# Changing a minibinder against a Bacteroidia (2Fe-2S)-binding protein

The target was a (2Fe-2S)-binding protein from Bacteroidia.

Target sequence: MNNMFQVCAKCGTPAITLNKEAVEDKTGKELNLSDKEKIYTCPNPSCEIAYFTKELTFKSEDLFVPLFYKDKSDNVPICYCSNLTRGEIKNAVKNGSKTIDDVQVFTGKNMTGNCKIKNPVGQCCRNAFLYEIEQALGQKPSGFDFKPCSCCS

Starting binder sequence: DELLEEAKSLIERIKEKLKEIEEKADDEDADTLAFFFWMFISNLEDFIEEYEENGEEDEEELEEALKFLKAFYKFVENLLEKVREEKKKQN

Predicted complex (target, then binder):
Amino acid sequence: MNNMFQVCAKCGTPAITLNKEAVEDKTGKELNLSDKEKIYTCPNPSCEIAYFTKELTFKSEDLFVPLFYKDKSDNVPICYCSNLTRGEIKNAVKNGSKTIDDVQVFTGKNMTGNCKIKNPVGQCCRNAFLYEIEQALGQKPSGFDFKPCSCCS
Amino acid sequence: DELLEEAKSLIERIKEKLKEIEEKADDEDADTLAFFFWMFISNLEDFIEEYEENGEEDEEELEEALKFLKAFYKFVENLLEKVREEKKKQN
Repeated sequence: MNNMFQVCAKCGTPAITLNKEAVEDKTGKELNLSDKEKIYTCPNPSCEIAYFTKELTFKSEDLFVPLFYKDKSDNVPICYCSNLTRGEIKNAVKNGSKTIDDVQVFTGKNMTGNCKIKNPVGQCCRNAFLYEIEQALGQKPSGFDFKPCSCCS
Repeated sequence: DELLEEAKSLIERIKEKLKEIEEKADDEDADTLAFFFWMFISNLEDFIEEYEENGEEDEEELEEALKFLKAFYKFVENLLEKVREEKKKQN
């Protein structure tokens, strides 16, 4: 299992490991992790901890950018590669967008395929994008496919 | 095999609870957690599939997955109870 999962030391919420490069992008700090060391993100919106190892913690306030699962503002990015925000998605939906493609056409912002580095969980932003569209439409989630799309090169 | 079946059972039980959480919660924090928990489920299902494809050789990894699944299940159970209590107060 390579310690793929942990619980947050502060709030006990299940947490998932991610690639250190995504965390380095958000903090501006080089992480000298040994091959056995992992870094995790805490997904709890109410918890101040964004990323942690057994020896280090980073709070949400320590990051260069807000995290979409911690920050409820419309200014938070949902697609970090293109800097497409929650507010831009909401506006596109208000003007008739219903799909990821619709929103990309409306906004002129396209997923650029650097999600491993830019996405705060080191994964494709497609599902977070779809989730935000569905929330803006007032719909229940229709189901998620967490397989990487072509944008994760 | 018994560890593998336990892991699969825990995954399905967590899924059932997540569906109820999504259905009953009117709290943005619970919705955000549910989104991540579905991602965790997907990752665990991928692990199980890979474990089965590799001939079920690394039992230590499965045991660690089970430890996490038990903690995950307990957390989801507590979250669902909170959601149920909040729903009762609205009625």

All structures and effects described here are model predictions, unverified by experiment.

## Mutant 1: Ser42Ala

In silico, Ser42Ala did not appreciably alter affinity for the target. Both side chains at this helix 2 position packed against target Phe146, so the serine hydroxyl seemed dispensable. The starting design remained the baseline.

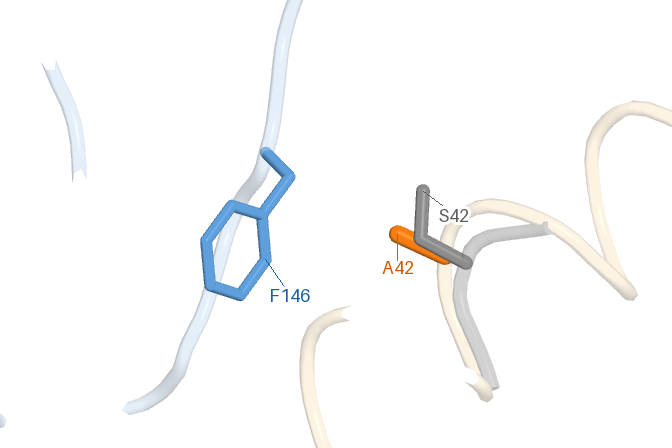
Ser42Ala beside target Phe146, with the old side chain in gray, the new one in orange and target residues in blue. Here and below, any dashes link polar atoms that lie close in one sampled model; only those that persist from model to model count as bonds in the text.

## Mutant 2: Phe36Met + Phe75Tyr

Given Phe36Met + Phe75Tyr, predicted binding rose. In helix 2, Met36 kept the phenylalanine's contacts with target Pro43, Phe68 and Tyr69, while binder Met39 took over the one with target Val121. In helix 3, Tyr75 gave up target Gly12, stayed against Thr13 and Pro14, and added a hydrogen bond to Thr13.

The flexible methionine may have fitted its hydrophobic site better, or the new hydrogen bond may have helped; neither change was tried alone. Both were carried into the new baseline.

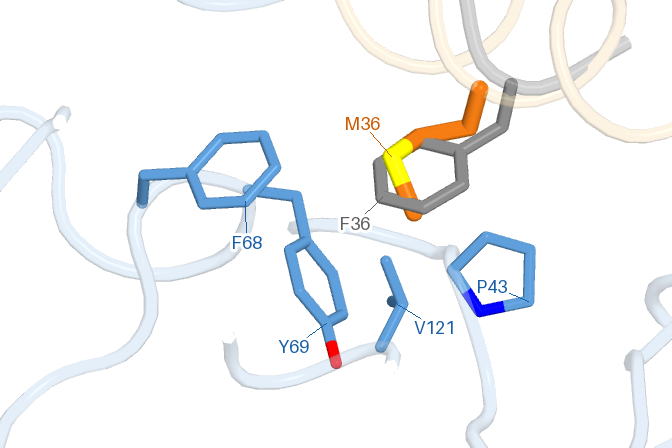
Phe36Met among target Pro43, Phe68, Tyr69 and Val121.

## Mutant 3: Glu23Arg + Asn43Gln

Computed affinity following Glu23Arg + Asn43Gln turned out essentially unchanged. Arg23 in helix 1 only grazed target Lys140, as the glutamate had, and Gln43 in helix 2 kept the asparagine's packing on target Met4 and Ile16. New contacts elsewhere, including a salt bridge from binder Asp31 to target Lys140, brought no evident benefit. Neither change was kept.

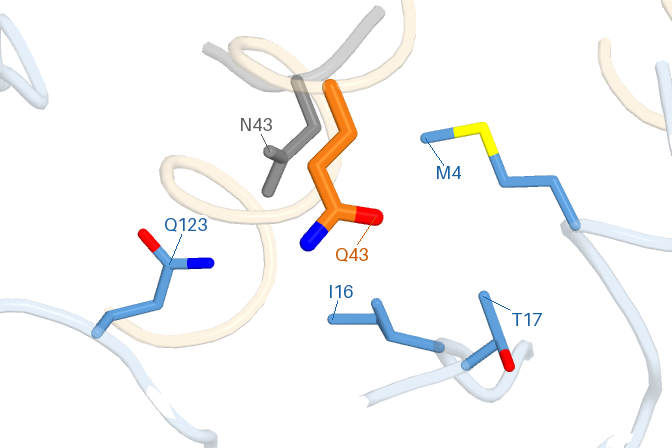
Asn43Gln with target Met4, Ile16, Thr17 and Gln123.

## Mutant 4: Ser42Ala

Ser42Ala was evaluated again, now alongside Met36 and Tyr75, and the prediction was neutral. Alanine once more matched serine's contact with target Phe146, suggesting that either small residue would do. The baseline kept serine.

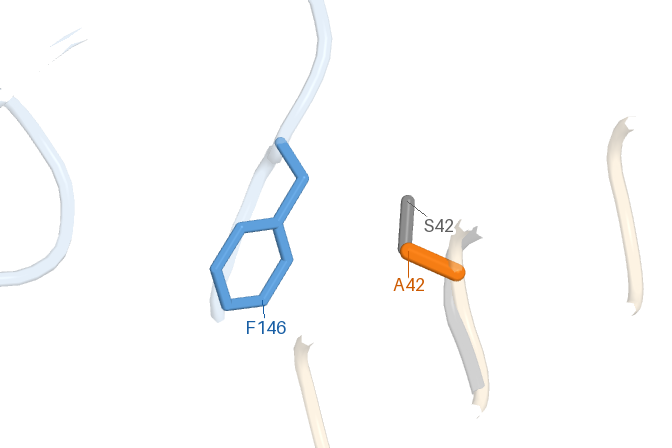
Ser42Ala next to target Phe146.

## Mutant 5: Leu33Phe

The binder with Leu33Phe was expected to bind far less avidly than the baseline. Leucine in helix 2 had rested on the target loop residues Pro43, Asn44 and Pro45. Phenylalanine lost Pro43 and reached target Thr13 instead. The larger, flat ring probably could not settle against that loop as leucine did, and a regained hydrogen bond from binder Asp29 to target Ser46 did not compensate. Leu33 stayed.

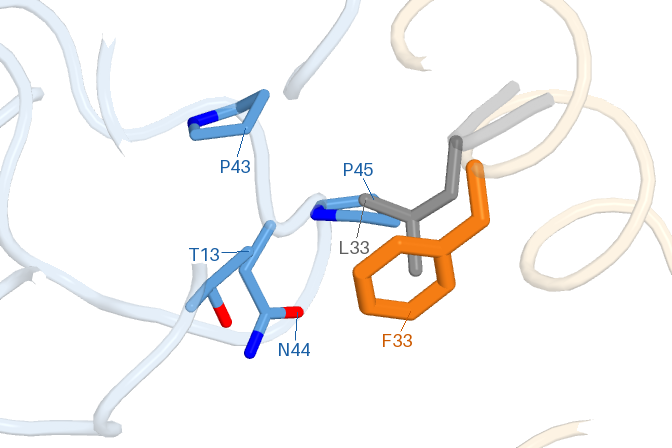
Leu33Phe with target Thr13, Pro43, Asn44 and Pro45.

## Mutant 6: Thr32Met + Glu64Asp

With Thr32Met + Glu64Asp, the model suggested that the binder might well bind much as before. Met32 in helix 2 retained threonine's packing on target Pro45 and Tyr69, extended to Phe68 and Tyr131, and made a backbone hydrogen bond with Tyr131. Asp64 in helix 3 brushed target Asn3, whereas the glutamate had no persistent partner. The contacts did not explain the lack of gain, and the pair was set aside.

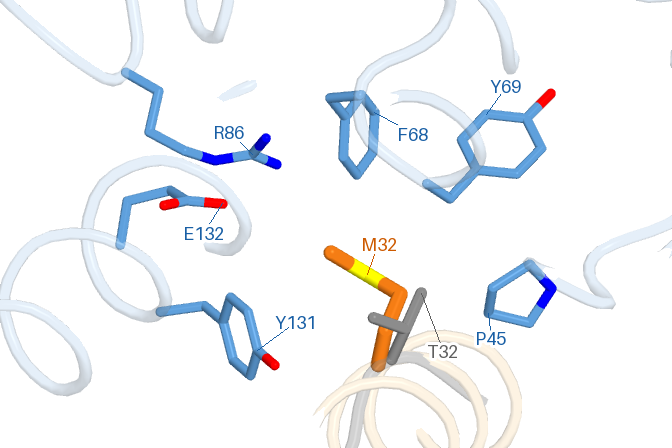
Thr32Met with target Pro45, Phe68, Tyr69 and Tyr131.

## Mutant 7: Ala25Leu + Ser42Phe

In silico, Ala25Leu + Ser42Phe lowered affinity for the target. Binder loop residue 25 kept its backbone hydrogen bond to target Lys140, and Phe42 added target Phe144 to serine's Phe146 contact. However, binder Glu22, Met39 and Phe40 lost their packing on target Pro141, Val121 and Pro14, respectively. Extra bulk may have shifted the binder, though the effect could not be pinned on either change. Both were dropped.

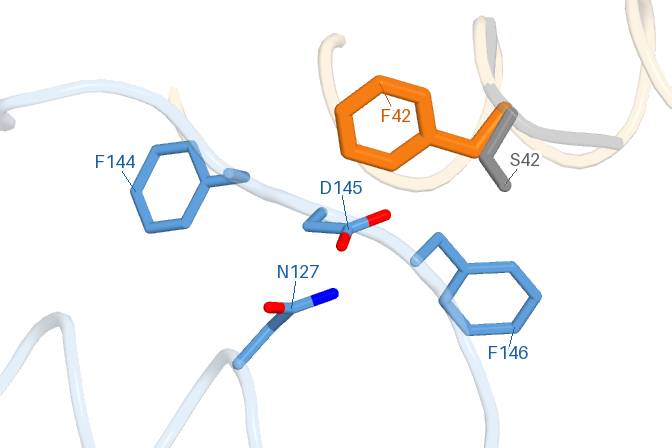
Ser42Phe near target Asn127, Phe144, Asp145 and Phe146.

## Mutant 8: Lys82Arg

Given Lys82Arg, modelled binding stayed about level. Neither side chain at this helix 3 position engaged the target consistently, and the positive charge was preserved. The backbone hydrogen bond between binder Ala25 and target Lys140 disappeared without apparent cost. The baseline stood.

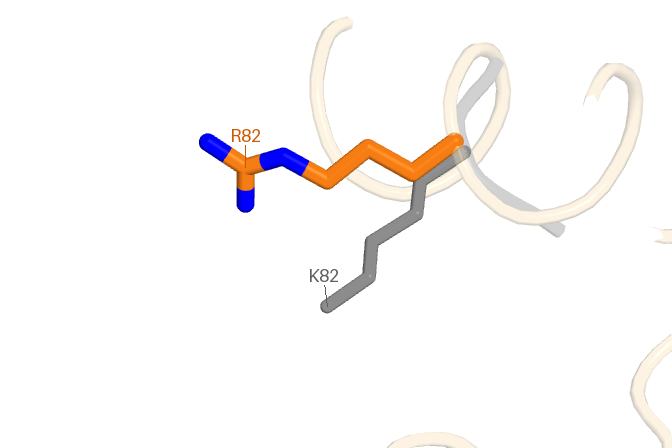
Lys82Arg, with no target residue near enough to be drawn.

## Mutant 9: Asn43Gln

Predicted affinity following Asn43Gln on its own turned out much the same. The longer amide stayed on target Ile16 but left Met4, suggesting that this contact contributed little. Asparagine was retained.

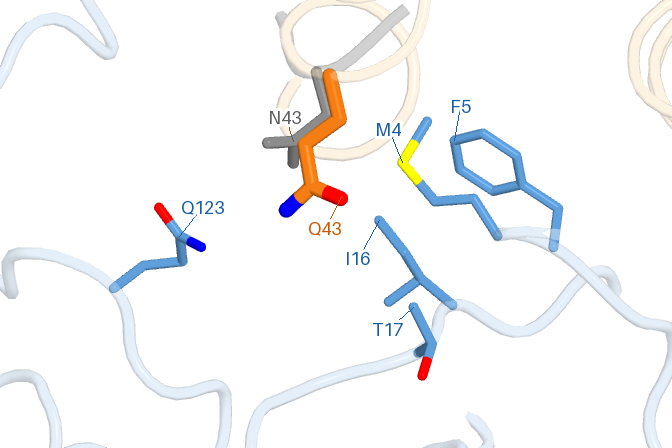
Asn43Gln with target Met4, Phe5, Ile16, Thr17 and Gln123.

## Mutant 10: Met36Lys

Met36Lys was evaluated for its effect on binding, and the prediction was strongly unfavorable. Lysine still touched target Pro43 and Tyr69 but traded Phe68 for Pro45. Binder Thr32 came off target Pro45 and Tyr69, and binder Phe40 came off target Pro43. Lysine resembles methionine in length and flexibility, so the likely problem was placing a charge in a hydrophobic site that had accommodated both phenylalanine and methionine. Met36 stayed.

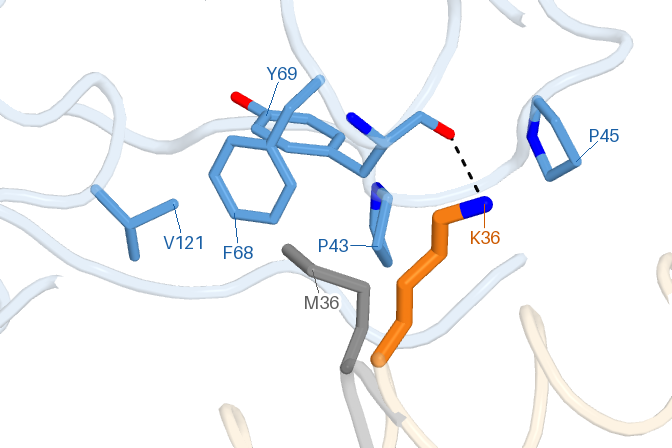
Met36Lys among target Pro43, Pro45, Phe68, Tyr69 and Val121.

## Mutant 11: Asp26Asn

The binder with Asp26Asn was expected to bind about as avidly as the baseline. This loop aspartate had made only glancing contact with target Lys140, and asparagine had no stable partner. Any attraction between the opposite charges was apparently minor. The change was not kept.

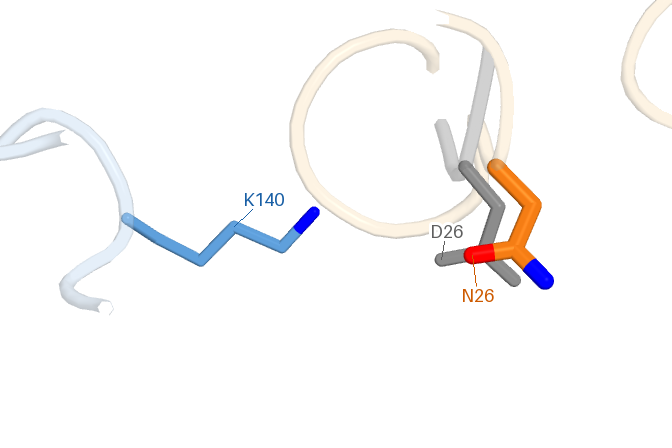
Asp26Asn near target Lys140.

## Mutant 12: Phe40Leu

With Phe40Leu, the model suggested that the binder might well bind more avidly. Phenylalanine in helix 2 had spread across target Phe5, Pro14, Ala15, Ile16 and Pro43, whereas leucine touched only Pro14 and Ile16.

Its neighbors in the binder gained, however. Met36 reached target Ile16, Met39 formed a backbone hydrogen bond with target Gln123, and Asn43 exchanged its packing on target Ile16 for a hydrogen bond to the target Thr17 backbone. The smaller hydrophobic side chain probably let the helix seat more comfortably. This mutant became the baseline.

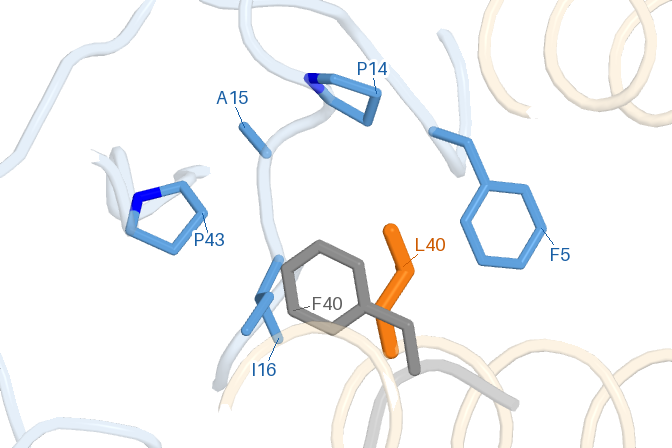
Phe40Leu with target Phe5, Pro14, Ala15, Ile16 and Pro43.

## Mutant 13: Thr32Met + Glu64Asp

In silico, Thr32Met + Glu64Asp left the affinity of the Leu40 baseline about where it was. Met32 again added packing on target Phe68 and Tyr131 and a backbone hydrogen bond with Tyr131. It lacked the hydrogen bond that threonine now made to target Lys72, so gains and losses may have cancelled. Either acid at binder position 64 merely skimmed target Asn3. Neither change was adopted.

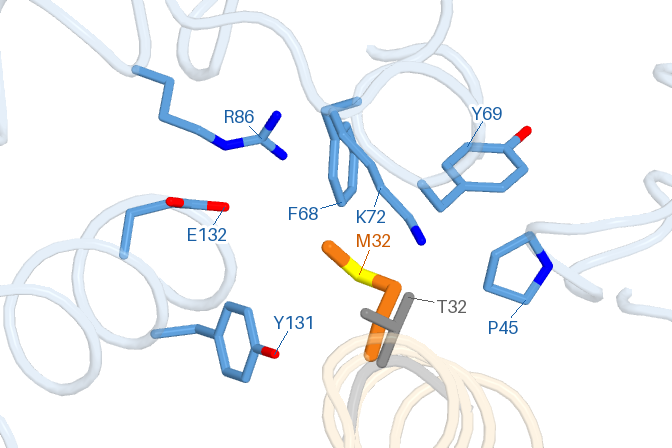
Thr32Met with target Pro45, Phe68, Tyr69, Lys72 and Tyr131.

## Mutant 14: Thr32Met + Trp38Arg

Given Thr32Met + Trp38Arg, computed binding held roughly steady. Met32 again traded the hydrogen bond to target Lys72 for broader packing. Arg38 in helix 2 lay against target Phe144 and Phe146 as tryptophan had, plausibly because arginine can also stack on aromatic rings. Binder Met39 and Ser42 lost target Phe146 without a clear penalty. The baseline was unchanged.

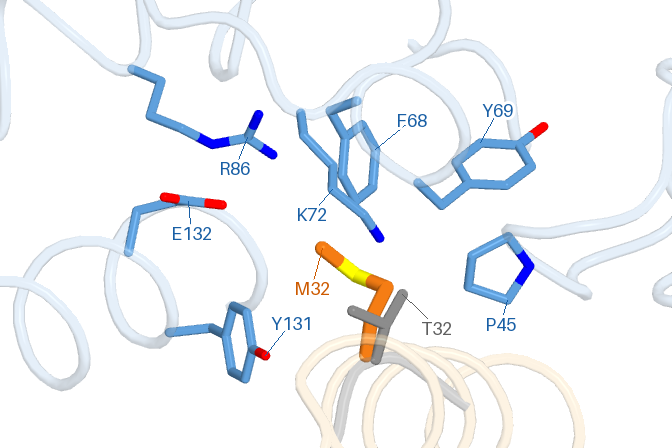
Thr32Met alongside target Pro45, Phe68, Tyr69, Lys72 and Tyr131.

## Mutant 15: Glu22Tyr + Leu40Phe

Predicted affinity following Glu22Tyr + Leu40Phe turned out far lower. Tyr22 in helix 1 kept glutamate's contact with target Pro141, added Tyr131 and Phe144, and made a backbone hydrogen bond with Lys140. The restored Phe40 touched only target Ile16, losing Pro14, and binder Met39 lost target Val121 and Gln123, including the hydrogen bond. Renewed crowding at position 40 would agree with mutant 12, but the tyrosine may have contributed too. Both changes were discarded.

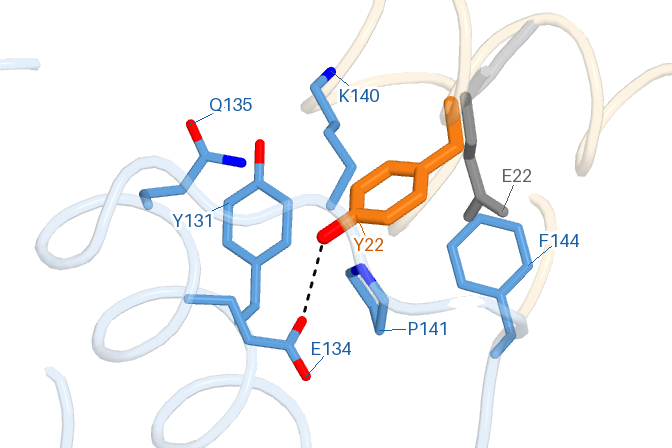
Glu22Tyr with target Tyr131, Lys140, Pro141 and Phe144.

## The final design

The best design was mutant 12, carrying Phe36Met + Phe40Leu + Phe75Tyr. It was predicted to bind far better than the starting design, with a confidently modelled interface.

Final binder sequence: DELLEEAKSLIERIKEKLKEIEEKADDEDADTLAFMFWMLISNLEDFIEEYEENGEEDEEELEEALKFLKAFYKYVENLLEKVREEKKKQN

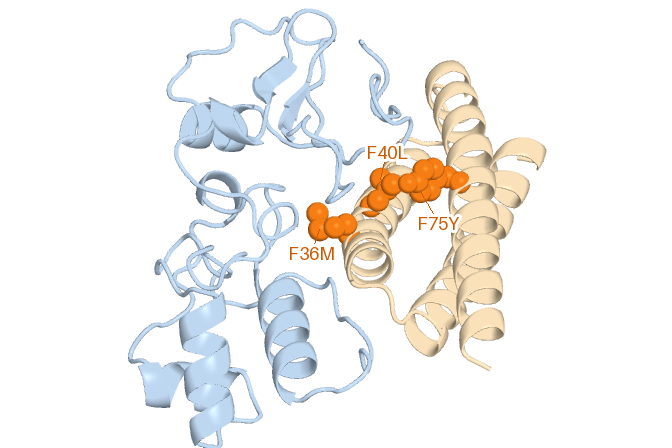
The whole final complex, with the target in pale blue, the binder in pale orange and side chains that differ from the start as orange spheres.

## What this target wants from a binder

The predictions favored a largely hydrophobic face on binder helix 2, with moderately sized side chains at its center: Leu33 against target Pro43 and Pro45, Met36 against target Ile16, Pro43, Phe68 and Tyr69, and Leu40 against target Pro14 and Ile16. Binder Phe35, Phe37, Met39, Phe68 and Phe72 completed the packing, although they were never varied.

Polar groups around this core supplied further contacts. Binder Asp29 and Thr32 engaged target Lys72, Asn43 bonded to target Thr17 and Gln123, and Tyr75, introduced together with Met36, bonded to target Thr13. Small residues sufficed at binder position 42, and the changes tried at 23, 26, 32, 38, 43, 64 and 82 made little predicted difference, though several were tested only in pairs.

The predictions argued against a positive charge at binder position 36 and phenylalanine at 33 or 40. Bulky residues at 22, 25 and 42 were suspect, but only on evidence from paired changes. Overall, the model favored side chains that left room for their neighbors to engage over those that simply touched more of the target.